The target was a helix-turn-helix transcriptional regulator from Alphaproteobacteria: MDIEFEKLGTDKVVINLDDFEDMLDALAFDRAAVAAHGEAFPFEIAERLLAGENPVRVYRTYRNMTQTTLASQIGLSQAAIAEIESGRKMGSTASLKKIAQALNVDLDDLV

The starting binder was an antibody Fv: VH: QVQLTESGPGLVAPSQSLSITCTVSGFSLTSHYVHWVRQPPGKGLEWLVVILPDGSTYYNSALKSRLSISKDNSKSQVFLKMNSLQTDDTAMYYCARSLSRDYWGQGTTLTVSS VL: DIELTQSPATLSVTPGDSVSLSCRASQSVSNYLHWYQQKSHESPRLLIKYASTLASGIPSRFSGSGSGTDFTLSINSVETEDFGMYFCQQNYDIPYTFGGGTKLEIK

Predicted starting complex, target first:
């Protein structure tokens, strides 16, 4: 954020009004993004999901995790993860909650 | 002078995909946010998505599974894509640099009808 | 999502009347509440930012007040160019949301 300013007296500055308003908008957004627990994902992630790729696979690979690593963290077999990612199995609600926690995403992101 | 201009297909059949372009001038996409907002006929406004200078994106969760936003900084263009269109996606679509200021495009109408 | 409820849905007045429009948030939005005017076939126009700050170029007959959950847009001595739709908008939480609007129309 490149903001030019001039000092005015001992405790004030003069800045361009557009720059000040841009700064306020950015601060408001940053505060809202933190409050939402939202991680910003690269737009390529949304493109993979729109192309129909399984969400567990999309977020697992984004986290640089193998199926084996994910499975071991939540007490499932690698085969169980593979079945969920292929669409052969739906996954229980309990399993999807553990997957969401391990991948640090919302459960809604996986369904 | 800051200007945003939307362009899109106008009429699209249900189940197809939408692609709308926002072309900007008077500012750089490397230093400013761009939002997409829509307004169904006779109804209120709905915030859709924002793309940040660094390419990070935040989506309205109700539409996240169907939306994608991207940009080309060198062409000064922002792209909105939406899949699986339905008749209730019929709306005026706006791009805006800031929602707390008057940097909105004129909007482009999308009609989803068979 | 933060729901913004505007009332009344329609307000019919004679030019010269003073009016107040209400916006109520489902949870606190602090002062992150803004007011827009929209005339037929136009993009929204910012009137009030951060609850009470008049936007550049907006006549002083417009004013805003409130914080937290209850906000008011006031128009002192309505003029003929003021008829149209009025929306509130919050940027406290993602997703940003808008109120359903109040139509200000001539009686």
């Amino acid at each position: 954020m490149d903001i030019e300013f001039e000092k005015l007296g001992t405790d004030k500055v003069v800045i361009n009004l557009d720059d000040f308003e841009d700064m306020l908008d950015a601060l408001a957004f940053d505060r809202a993004a933190v409050a939402a627990h939202g991680e910003a994902f690269p737009f390529e992630i949304a493109e993979r999901l729109l192309a129909g790729e399984n969400p567990v696979r999309v977020y697992r690979t984004y986290r640089n995790m193998t199926q084996t690593t994910l499975a071991s963290q939540i007490g499932l077999s690698q085969a169980a993860i593979a079945e969920i990612e292929s669409g052969r199995k739906m996954g229980s609600t309990a399993s999807l909650k553990k997957i969401a926690q391990a991948l640090n995403v919302d459960l809604d992101d996986l369904v | 002078q800051v200007q945003l201009t939307e362009s899109g297909p106008g009429l699209v059949a249900p189940s197809q995909s939408l692609s709308i372009t926002c072309t900007v001038s008077g500012f750089s996409l490397t230093s400013h946010y761009v939002h997409w907002v829509r307004q169904p006929p006779g109804k209120g406004l709905e915030w859709l998505v924002v793309i940040l200078p660094d390419g990070s994106t935040y989506y309205n969760s109700a539409l996240k599974s169907r939306l994608s936003i991207s940009k080309d900084n060198s062409k000064s263009q922002v792209f909105l894509k939406m899949n699986s269109l339905q008749t209730d996606d019929t709306a005026m679509y706006y791009c805006a640099r800031s929602l707390s200021r008057d940097y909105w495009g004129q909007g482009t109408t999308l009609t989803v009808s068979s | 999502d933060i729901e913004l409820t505007q009332s009344p849905a329609t307000l019919s007045v004679t030019p010269g009347d003073s009016v107040s429009l209400s916006c109520r948030a489902s949870q606190s939005v602090s002062n992150y509440l803004h007011w827009y005017q929209q005339k037929s076939h136009e993009s929204p126009r910012l009137l009030i930012k951060y609850a009470s700050t008049l936007a550049s170029g907006i006549p002083s007959r417009f004013s805003g007040s409130g914080s937290g959950t209850d906000f008011t847009l006031s128009i002192n001595s309505v003029e003929t160019e003021d008829f149209g739709m009025y929306f509130c908008q919050q940027n406290y939480d993602i997703p940003y949301t808008f109120g359903g609007g109040t139509k200000l129309e001539i009686k």

The site was largely helical. An acidic stretch of the target (Asp18, Glu21, Asp22, Asp25) faced mainly heavy-chain CDR3, a hydrophobic patch around Phe29 met both antibody chains, and the segment from Ala40 to Phe43 lay against heavy-chain CDR2. Numbering is sequential along each chain and follows no antibody scheme. Nothing was tested in the laboratory, and all structures and effects on binding were computed.

## Trial 1

The binder was altered by heavy-chain Thr57→Arg and light-chain Tyr50→Ser and Tyr96→Leu. Its predicted grip loosened, and the starting antibody remained the working design. The threonine had hydrogen-bonded to the backbone of target Phe41, and the tyrosines had rested on Leu24 and Phe29. Lost aromatic packing may have contributed, but the variant could not be placed reliably.

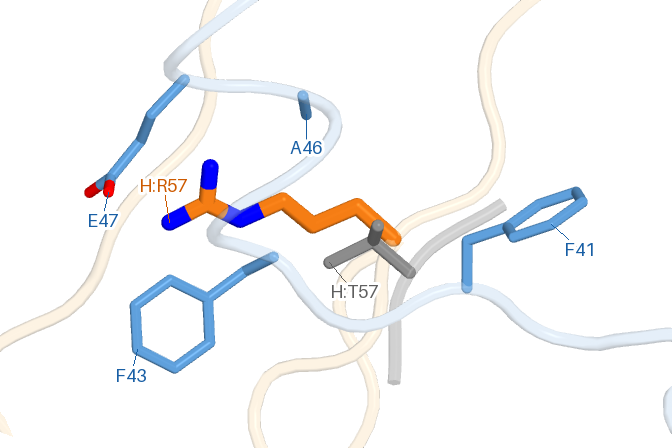
Heavy-chain Thr57→Arg, with the old side chain in gray, the new one in orange and target Phe41, Phe43, Ala46 and Glu47 in blue. Throughout, dashed lines are the polar contacts of just the one model drawn; the text follows the consensus of the predictions, so the two can differ.

## Trial 2

Heavy-chain Leu52→Arg, Tyr58→Phe and Ser98→Asn made little difference to predicted complex formation and were not kept. Arg52 stayed against target Phe29 and added a salt bridge to Asp30, while Phe58 preserved the tyrosine's packing. Asn98 hydrogen-bonded to target Asp22 instead of Asp25. Much the same surface was thus engaged, which may explain the tie.

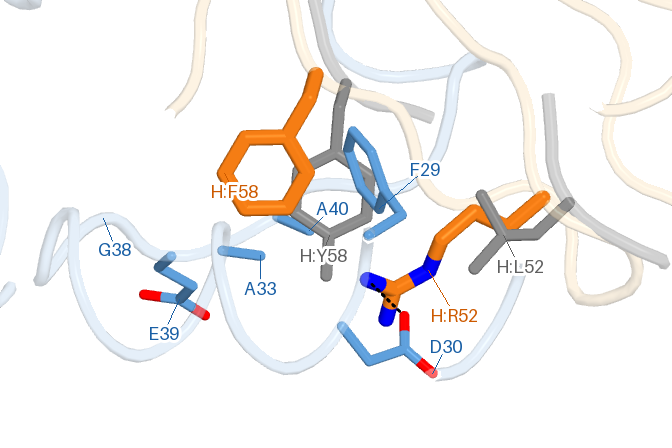
Heavy-chain Tyr58→Phe and Leu52→Arg beside target Phe29, Asp30, Ala33 and Ala40.

## Trial 3

Heavy-chain Leu52→Gly and Ser100→Tyr, with light-chain Tyr50→Ala, seemed to hurt modelled binding. No dependable pose emerged, but the changes removed side chains that had covered target Phe29 and Leu24, and put a bulky ring where a small serine had hydrogen-bonded to Asp25.

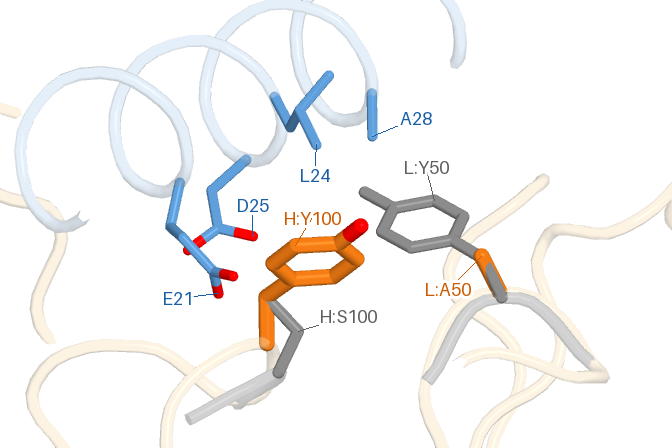
Heavy-chain Ser100→Tyr and light-chain Tyr50→Ala, overlaid on the earlier pose near target Leu24 and Asp25.

## Trial 4

Against the working design, the variant with heavy-chain Tyr33→Gly, Ser56→Tyr and Tyr59→Trp was predicted to be the weaker binder. Tyr33 had packed against target Ala26 and Phe29, whereas the other two residues only grazed the target. Glycine may have left a gap or made the loop more flexible, although the new geometry was uncertain.

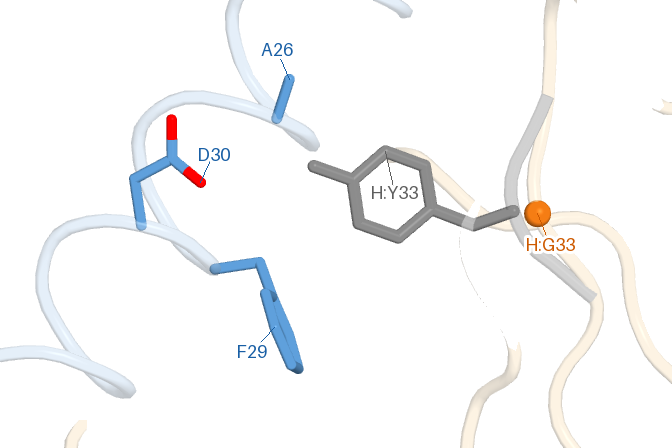
Heavy-chain Tyr33→Gly, overlaid on the earlier pose beside target Ala26, Phe29 and Asp30.

## Trial 5

Heavy-chain Tyr58→Asn and Tyr103→Phe were introduced with light-chain Tyr50→Phe, and the computed grip slackened. The binder gave up a ring that had spanned target Phe29, Ala33 and Ala40, and a hydroxyl that had bonded to Asp18. Either loss could have mattered, but the new contacts were unresolved.

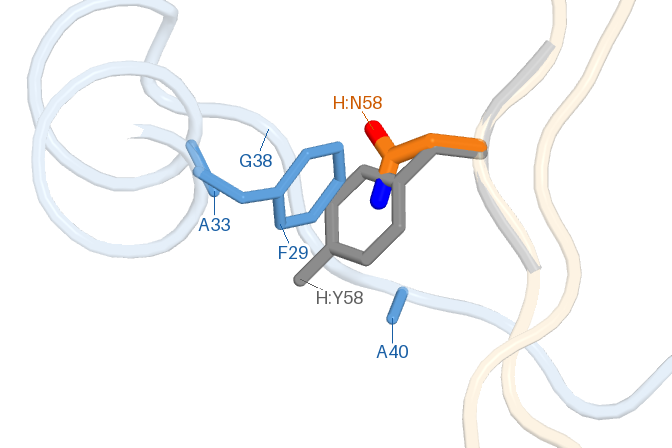
Heavy-chain Tyr58→Asn, superposed on the earlier pose with target Phe29, Ala33 and Ala40.

## Trial 6

Heavy-chain Leu52→Asn had no clear consequence for predicted complex formation and was set aside. The leucine had leaned on target Phe29. Although the asparagine's placement was uncertain, the tie suggested that this position did not require a hydrophobic side chain.

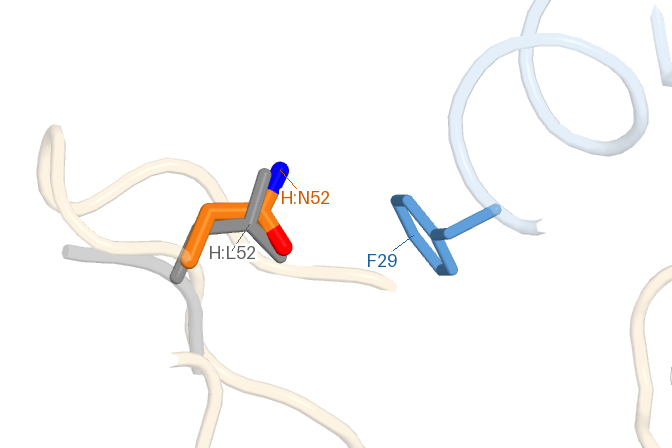
Heavy-chain Leu52→Asn next to target Phe29.

## Trial 7

Light-chain Ile94→Val seemed not to matter for modelled binding and was not adopted. The shorter side chain still met target Phe29 and Ala32 but no longer reached Ala33. Elsewhere, heavy-chain Arg101 gained a salt bridge to target Glu21, possibly offsetting that small loss.

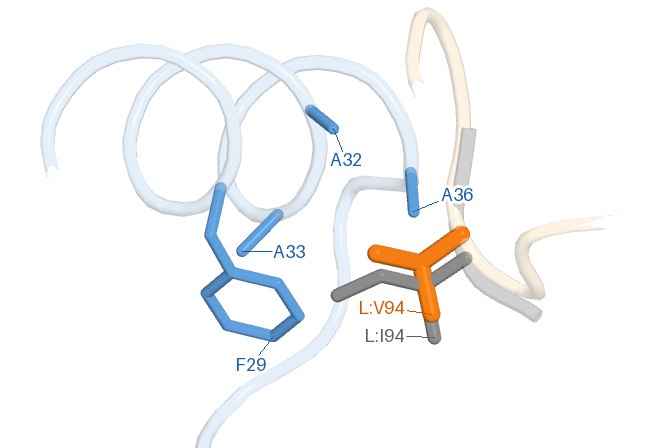
Light-chain Ile94→Val among target Phe29, Ala32, Ala33 and Ala36.

## Trial 8

With heavy-chain Tyr33→Gly and Tyr59→Gln and light-chain Lys49→Tyr, the antibody was expected to bind more weakly than the working design. It had no trustworthy pose. The Tyr33 ring was again missing, as was the charge that had paired Lys49 with target Glu21, and their effects could not be separated.

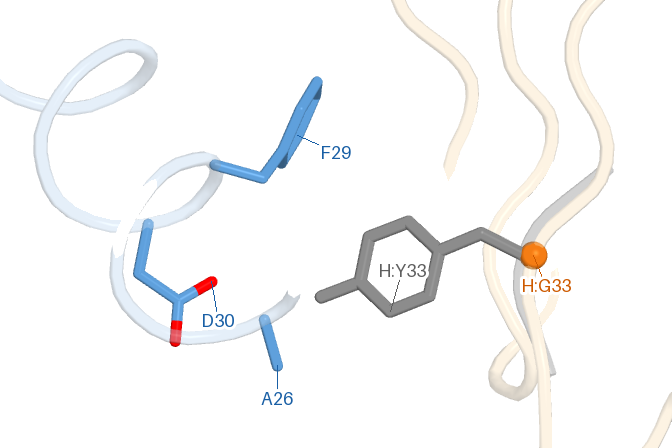
Heavy-chain Tyr33→Gly in this variant, laid onto the earlier pose near target Ala26 and Phe29.

## Trial 9

The binder received heavy-chain Arg97→Tyr, which left its predicted grip about as it was, so arginine stayed. A hydrogen bond replaced the salt bridge to target Asp22, and heavy-chain Tyr103 lost its bond to target Asp18. A neutral donor apparently served about as well as a charge here.

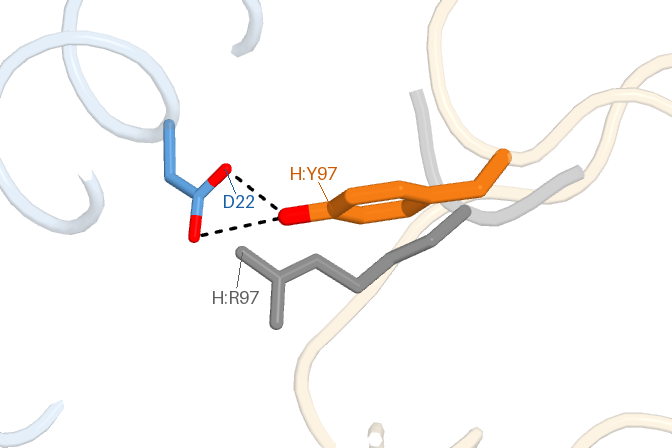
Heavy-chain Arg97→Tyr opposite target Asp22.

## Trial 10

Light-chain Tyr32→Met made no appreciable difference to computed complex formation and was not retained. The tyrosine had lain against target Ala28. Methionine might supply similar nonpolar contact, but its position could not be established.

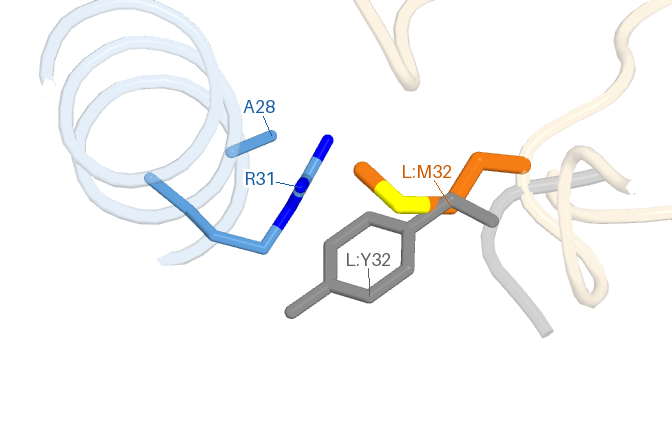
Light-chain Tyr32→Met near target Ala28 and Arg31.

## Trial 11

Heavy-chain Ser56→Phe seemed to help predicted binding greatly, and the variant became the working design. Serine had only brushed target Ala40, whereas phenylalanine packed along Ala40, Phe41 and Pro42. Burial of this nonpolar loop surface probably explained the gain. In the heavy-chain framework, Lys71 came against target Phe43, and Lys64 lost its salt bridge to target Asp109. The similar ring of tyrosine in trial 4 may have been undone by its hydroxyl or by the accompanying changes.

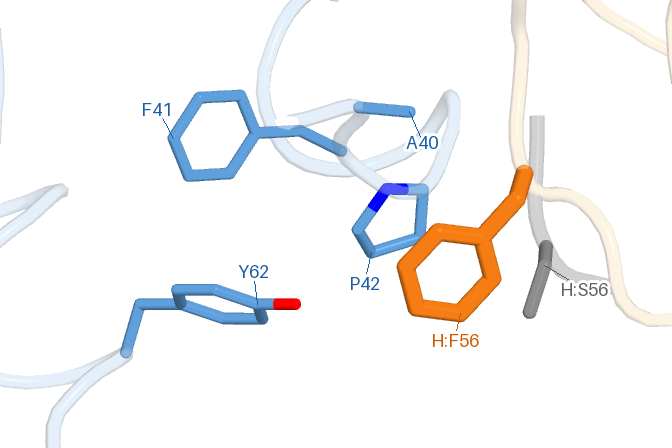
Heavy-chain Ser56→Phe with target Ala40, Phe41, Pro42 and Tyr62.

## Trial 12

The variant carrying heavy-chain Gly55→Asn and Tyr103→Asp and light-chain Tyr96→Ser was predicted to bind far more weakly than the new working design. Gly55 had shared a main-chain hydrogen bond with target Phe43, a close approach that a side chain might disturb. Asp103 may also have repelled target Asp18. Without a reliable pose, both explanations remained tentative.

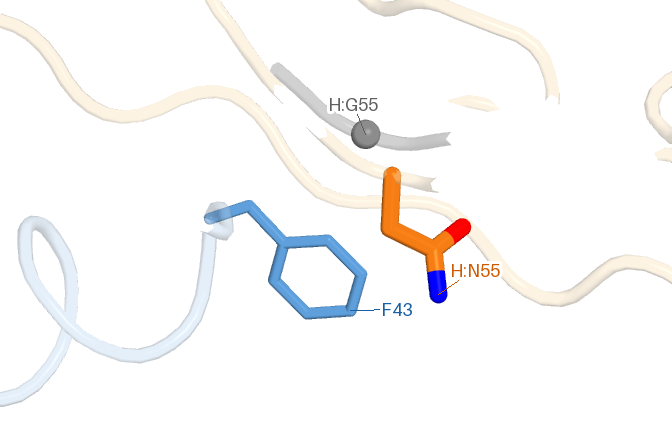
Heavy-chain Gly55→Asn beside target Phe43.

## Trial 13

The heavy chain was altered by Gly55→Tyr, Thr57→Ile and Arg97→His, and the modelled grip loosened sharply. Gly55 and Thr57 had paired with the backbone of target Phe43 and Phe41, and Arg97 with the charge of Asp22. The new arrangement was unclear, but replacing glycine may again have strained the backbone pairing.

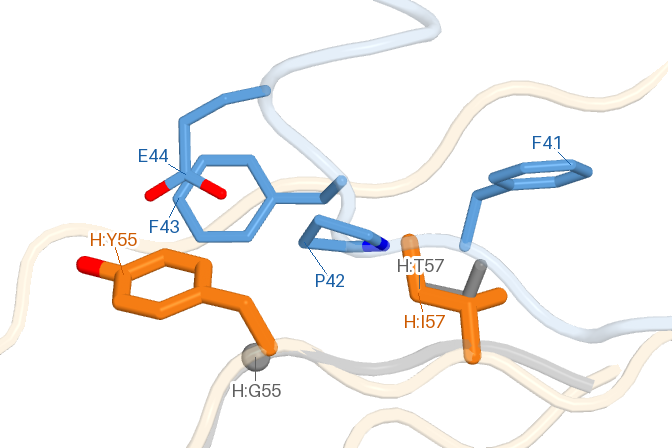
Heavy-chain Thr57→Ile and Gly55→Tyr, overlaid on the earlier pose along target Phe41 to Glu44.

## Trial 14

Heavy-chain Tyr33→Asn and Thr57→Leu, with light-chain Tyr96→Phe, brought a predicted gain in complex formation, and all three were carried forward. Phe96 settled against target Phe29 and Ala32, where the tyrosine had by then made only glancing contact with Phe29. Leu57 gave up threonine's side-chain hydrogen bond but kept the main-chain bond to target Phe41 and the packing against Phe43. Asn33 scarcely reached target Phe29, so a ring there was evidently dispensable in this combination.

Heavy-chain Lys64 also regained its salt bridge, and Ser68 met target Ala46 and Leu50. A better nonpolar fit was a plausible cause, though no single change could be credited.

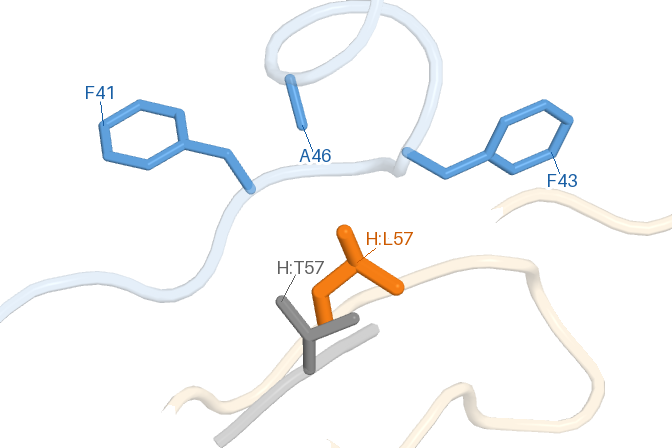
Heavy-chain Thr57→Leu with target Phe41, Phe43 and Ala46.

## Trial 15

Heavy-chain Asn33→His, Phe56→Lys and Ser98→Gly appeared to harm computed binding severely. The complex could not be modelled with confidence. A charged side chain had replaced the ring covering target Ala40 to Pro42, probably at considerable cost, and the Ser98 hydroxyl that had bonded to target Asp25 was gone.

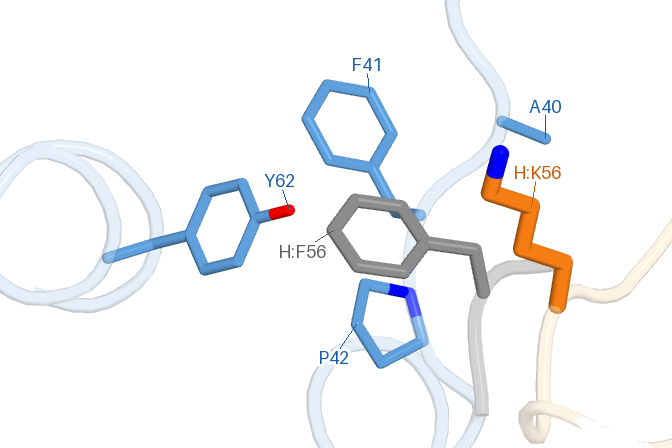
Heavy-chain Phe56→Lys facing target Ala40, Phe41, Pro42 and Tyr62.

## Trial 16

Relative to the working design, the variant with heavy-chain Leu52→Ser and Pro53→Lys and light-chain Tyr50→Phe was predicted to be the stronger binder, and it took that design's place. Phe50 lost a hydrogen bond to the backbone of target Leu24 but packed against both Leu24 and Ala28. Ser52 still touched target Phe29, now joined by heavy-chain Asn33, while Lys53 made no persistent contact.

Some heavy-chain contacts lapsed, including the bond from His32 to target Asp22, so the contacts explained the gain only partly. Tyr50→Phe had also featured in the unfavorable trial 5, and its own contribution was never isolated.

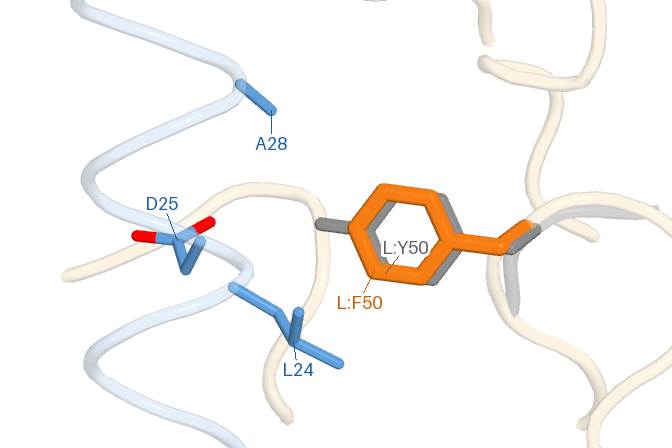
Light-chain Tyr50→Phe alongside target Leu24, Asp25 and Ala28.

## Trial 17

The binder was changed by heavy-chain Ser52→Thr and Ser98→Arg and light-chain Phe96→Asp. Its predicted grip became far looser. None of the new residues held a steady contact, so their predecessors' packing on target Phe29 and Ala32 and hydrogen bond to Asp25 disappeared. Aspartate probably suited the hydrophobic patch poorly, and arginine, despite its complementary charge, may have been too long for the serine's place.

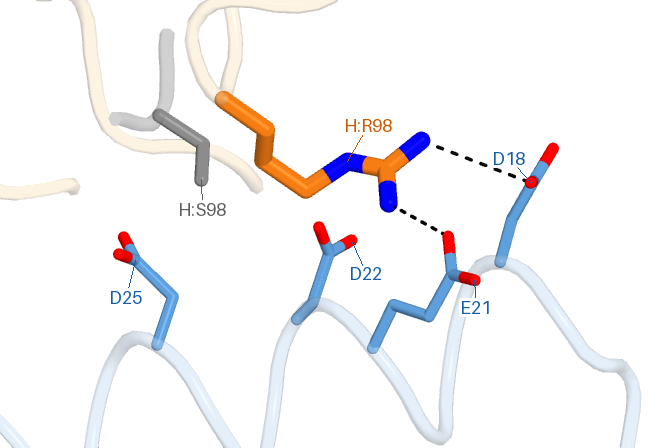
Heavy-chain Ser98→Arg near target Asp18, Glu21, Asp22 and Asp25.

## The final design and the target's preferences

The best design came from trial 16 and was predicted to bind far better than the starting antibody. It carried heavy-chain Tyr33→Asn, Leu52→Ser, Pro53→Lys, Ser56→Phe and Thr57→Leu, with light-chain Tyr50→Phe and Tyr96→Phe.

Its sequence was: VH: QVQLTESGPGLVAPSQSLSITCTVSGFSLTSHNVHWVRQPPGKGLEWLVVISKDGFLYYNSALKSRLSISKDNSKSQVFLKMNSLQTDDTAMYYCARSLSRDYWGQGTTLTVSS VL: DIELTQSPATLSVTPGDSVSLSCRASQSVSNYLHWYQQKSHESPRLLIKFASTLASGIPSRFSGSGSGTDFTLSINSVETEDFGMYFCQQNYDIPFTFGGGTKLEIK

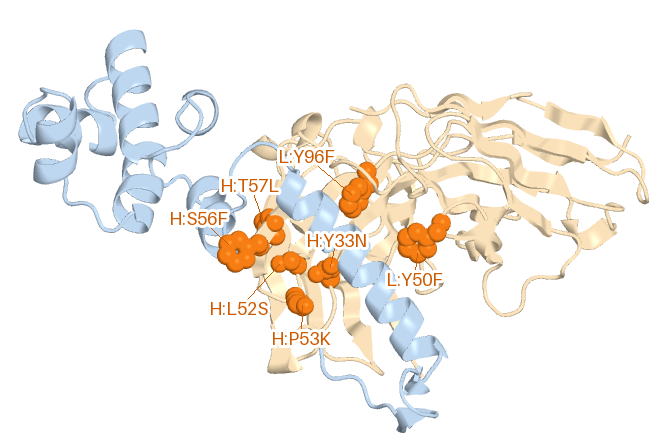
The final complex, with the target in pale blue, the binder in pale orange and side chains that differ from the start as orange spheres.

Most clearly, the predictions favored phenylalanine at heavy-chain 56, covering target Ala40 to Pro42, the only gain traced to a single change. On either side, heavy-chain Gly55 and Leu57 paired with the target's backbone. The hydrophobic helix face around target Phe29 and Leu24 appeared best served by aromatic rings at heavy-chain 58 and light-chain 96 and 50. The acidic stretch was matched by positive charges at heavy-chain 97 and 101 and light-chain 49, and by small hydrogen-bond donors at heavy-chain 98 and 100.

Heavy-chain 52 and 97 and light-chain 32 and 94 each tolerated a lone substitution. On the evidence of combined changes only, the predictions argued against replacing heavy-chain Gly55, reducing heavy-chain 33 to glycine, removing the three rings on the helix face, or placing a charge at heavy-chain 56 or light-chain 96, where the target offered a nonpolar surface.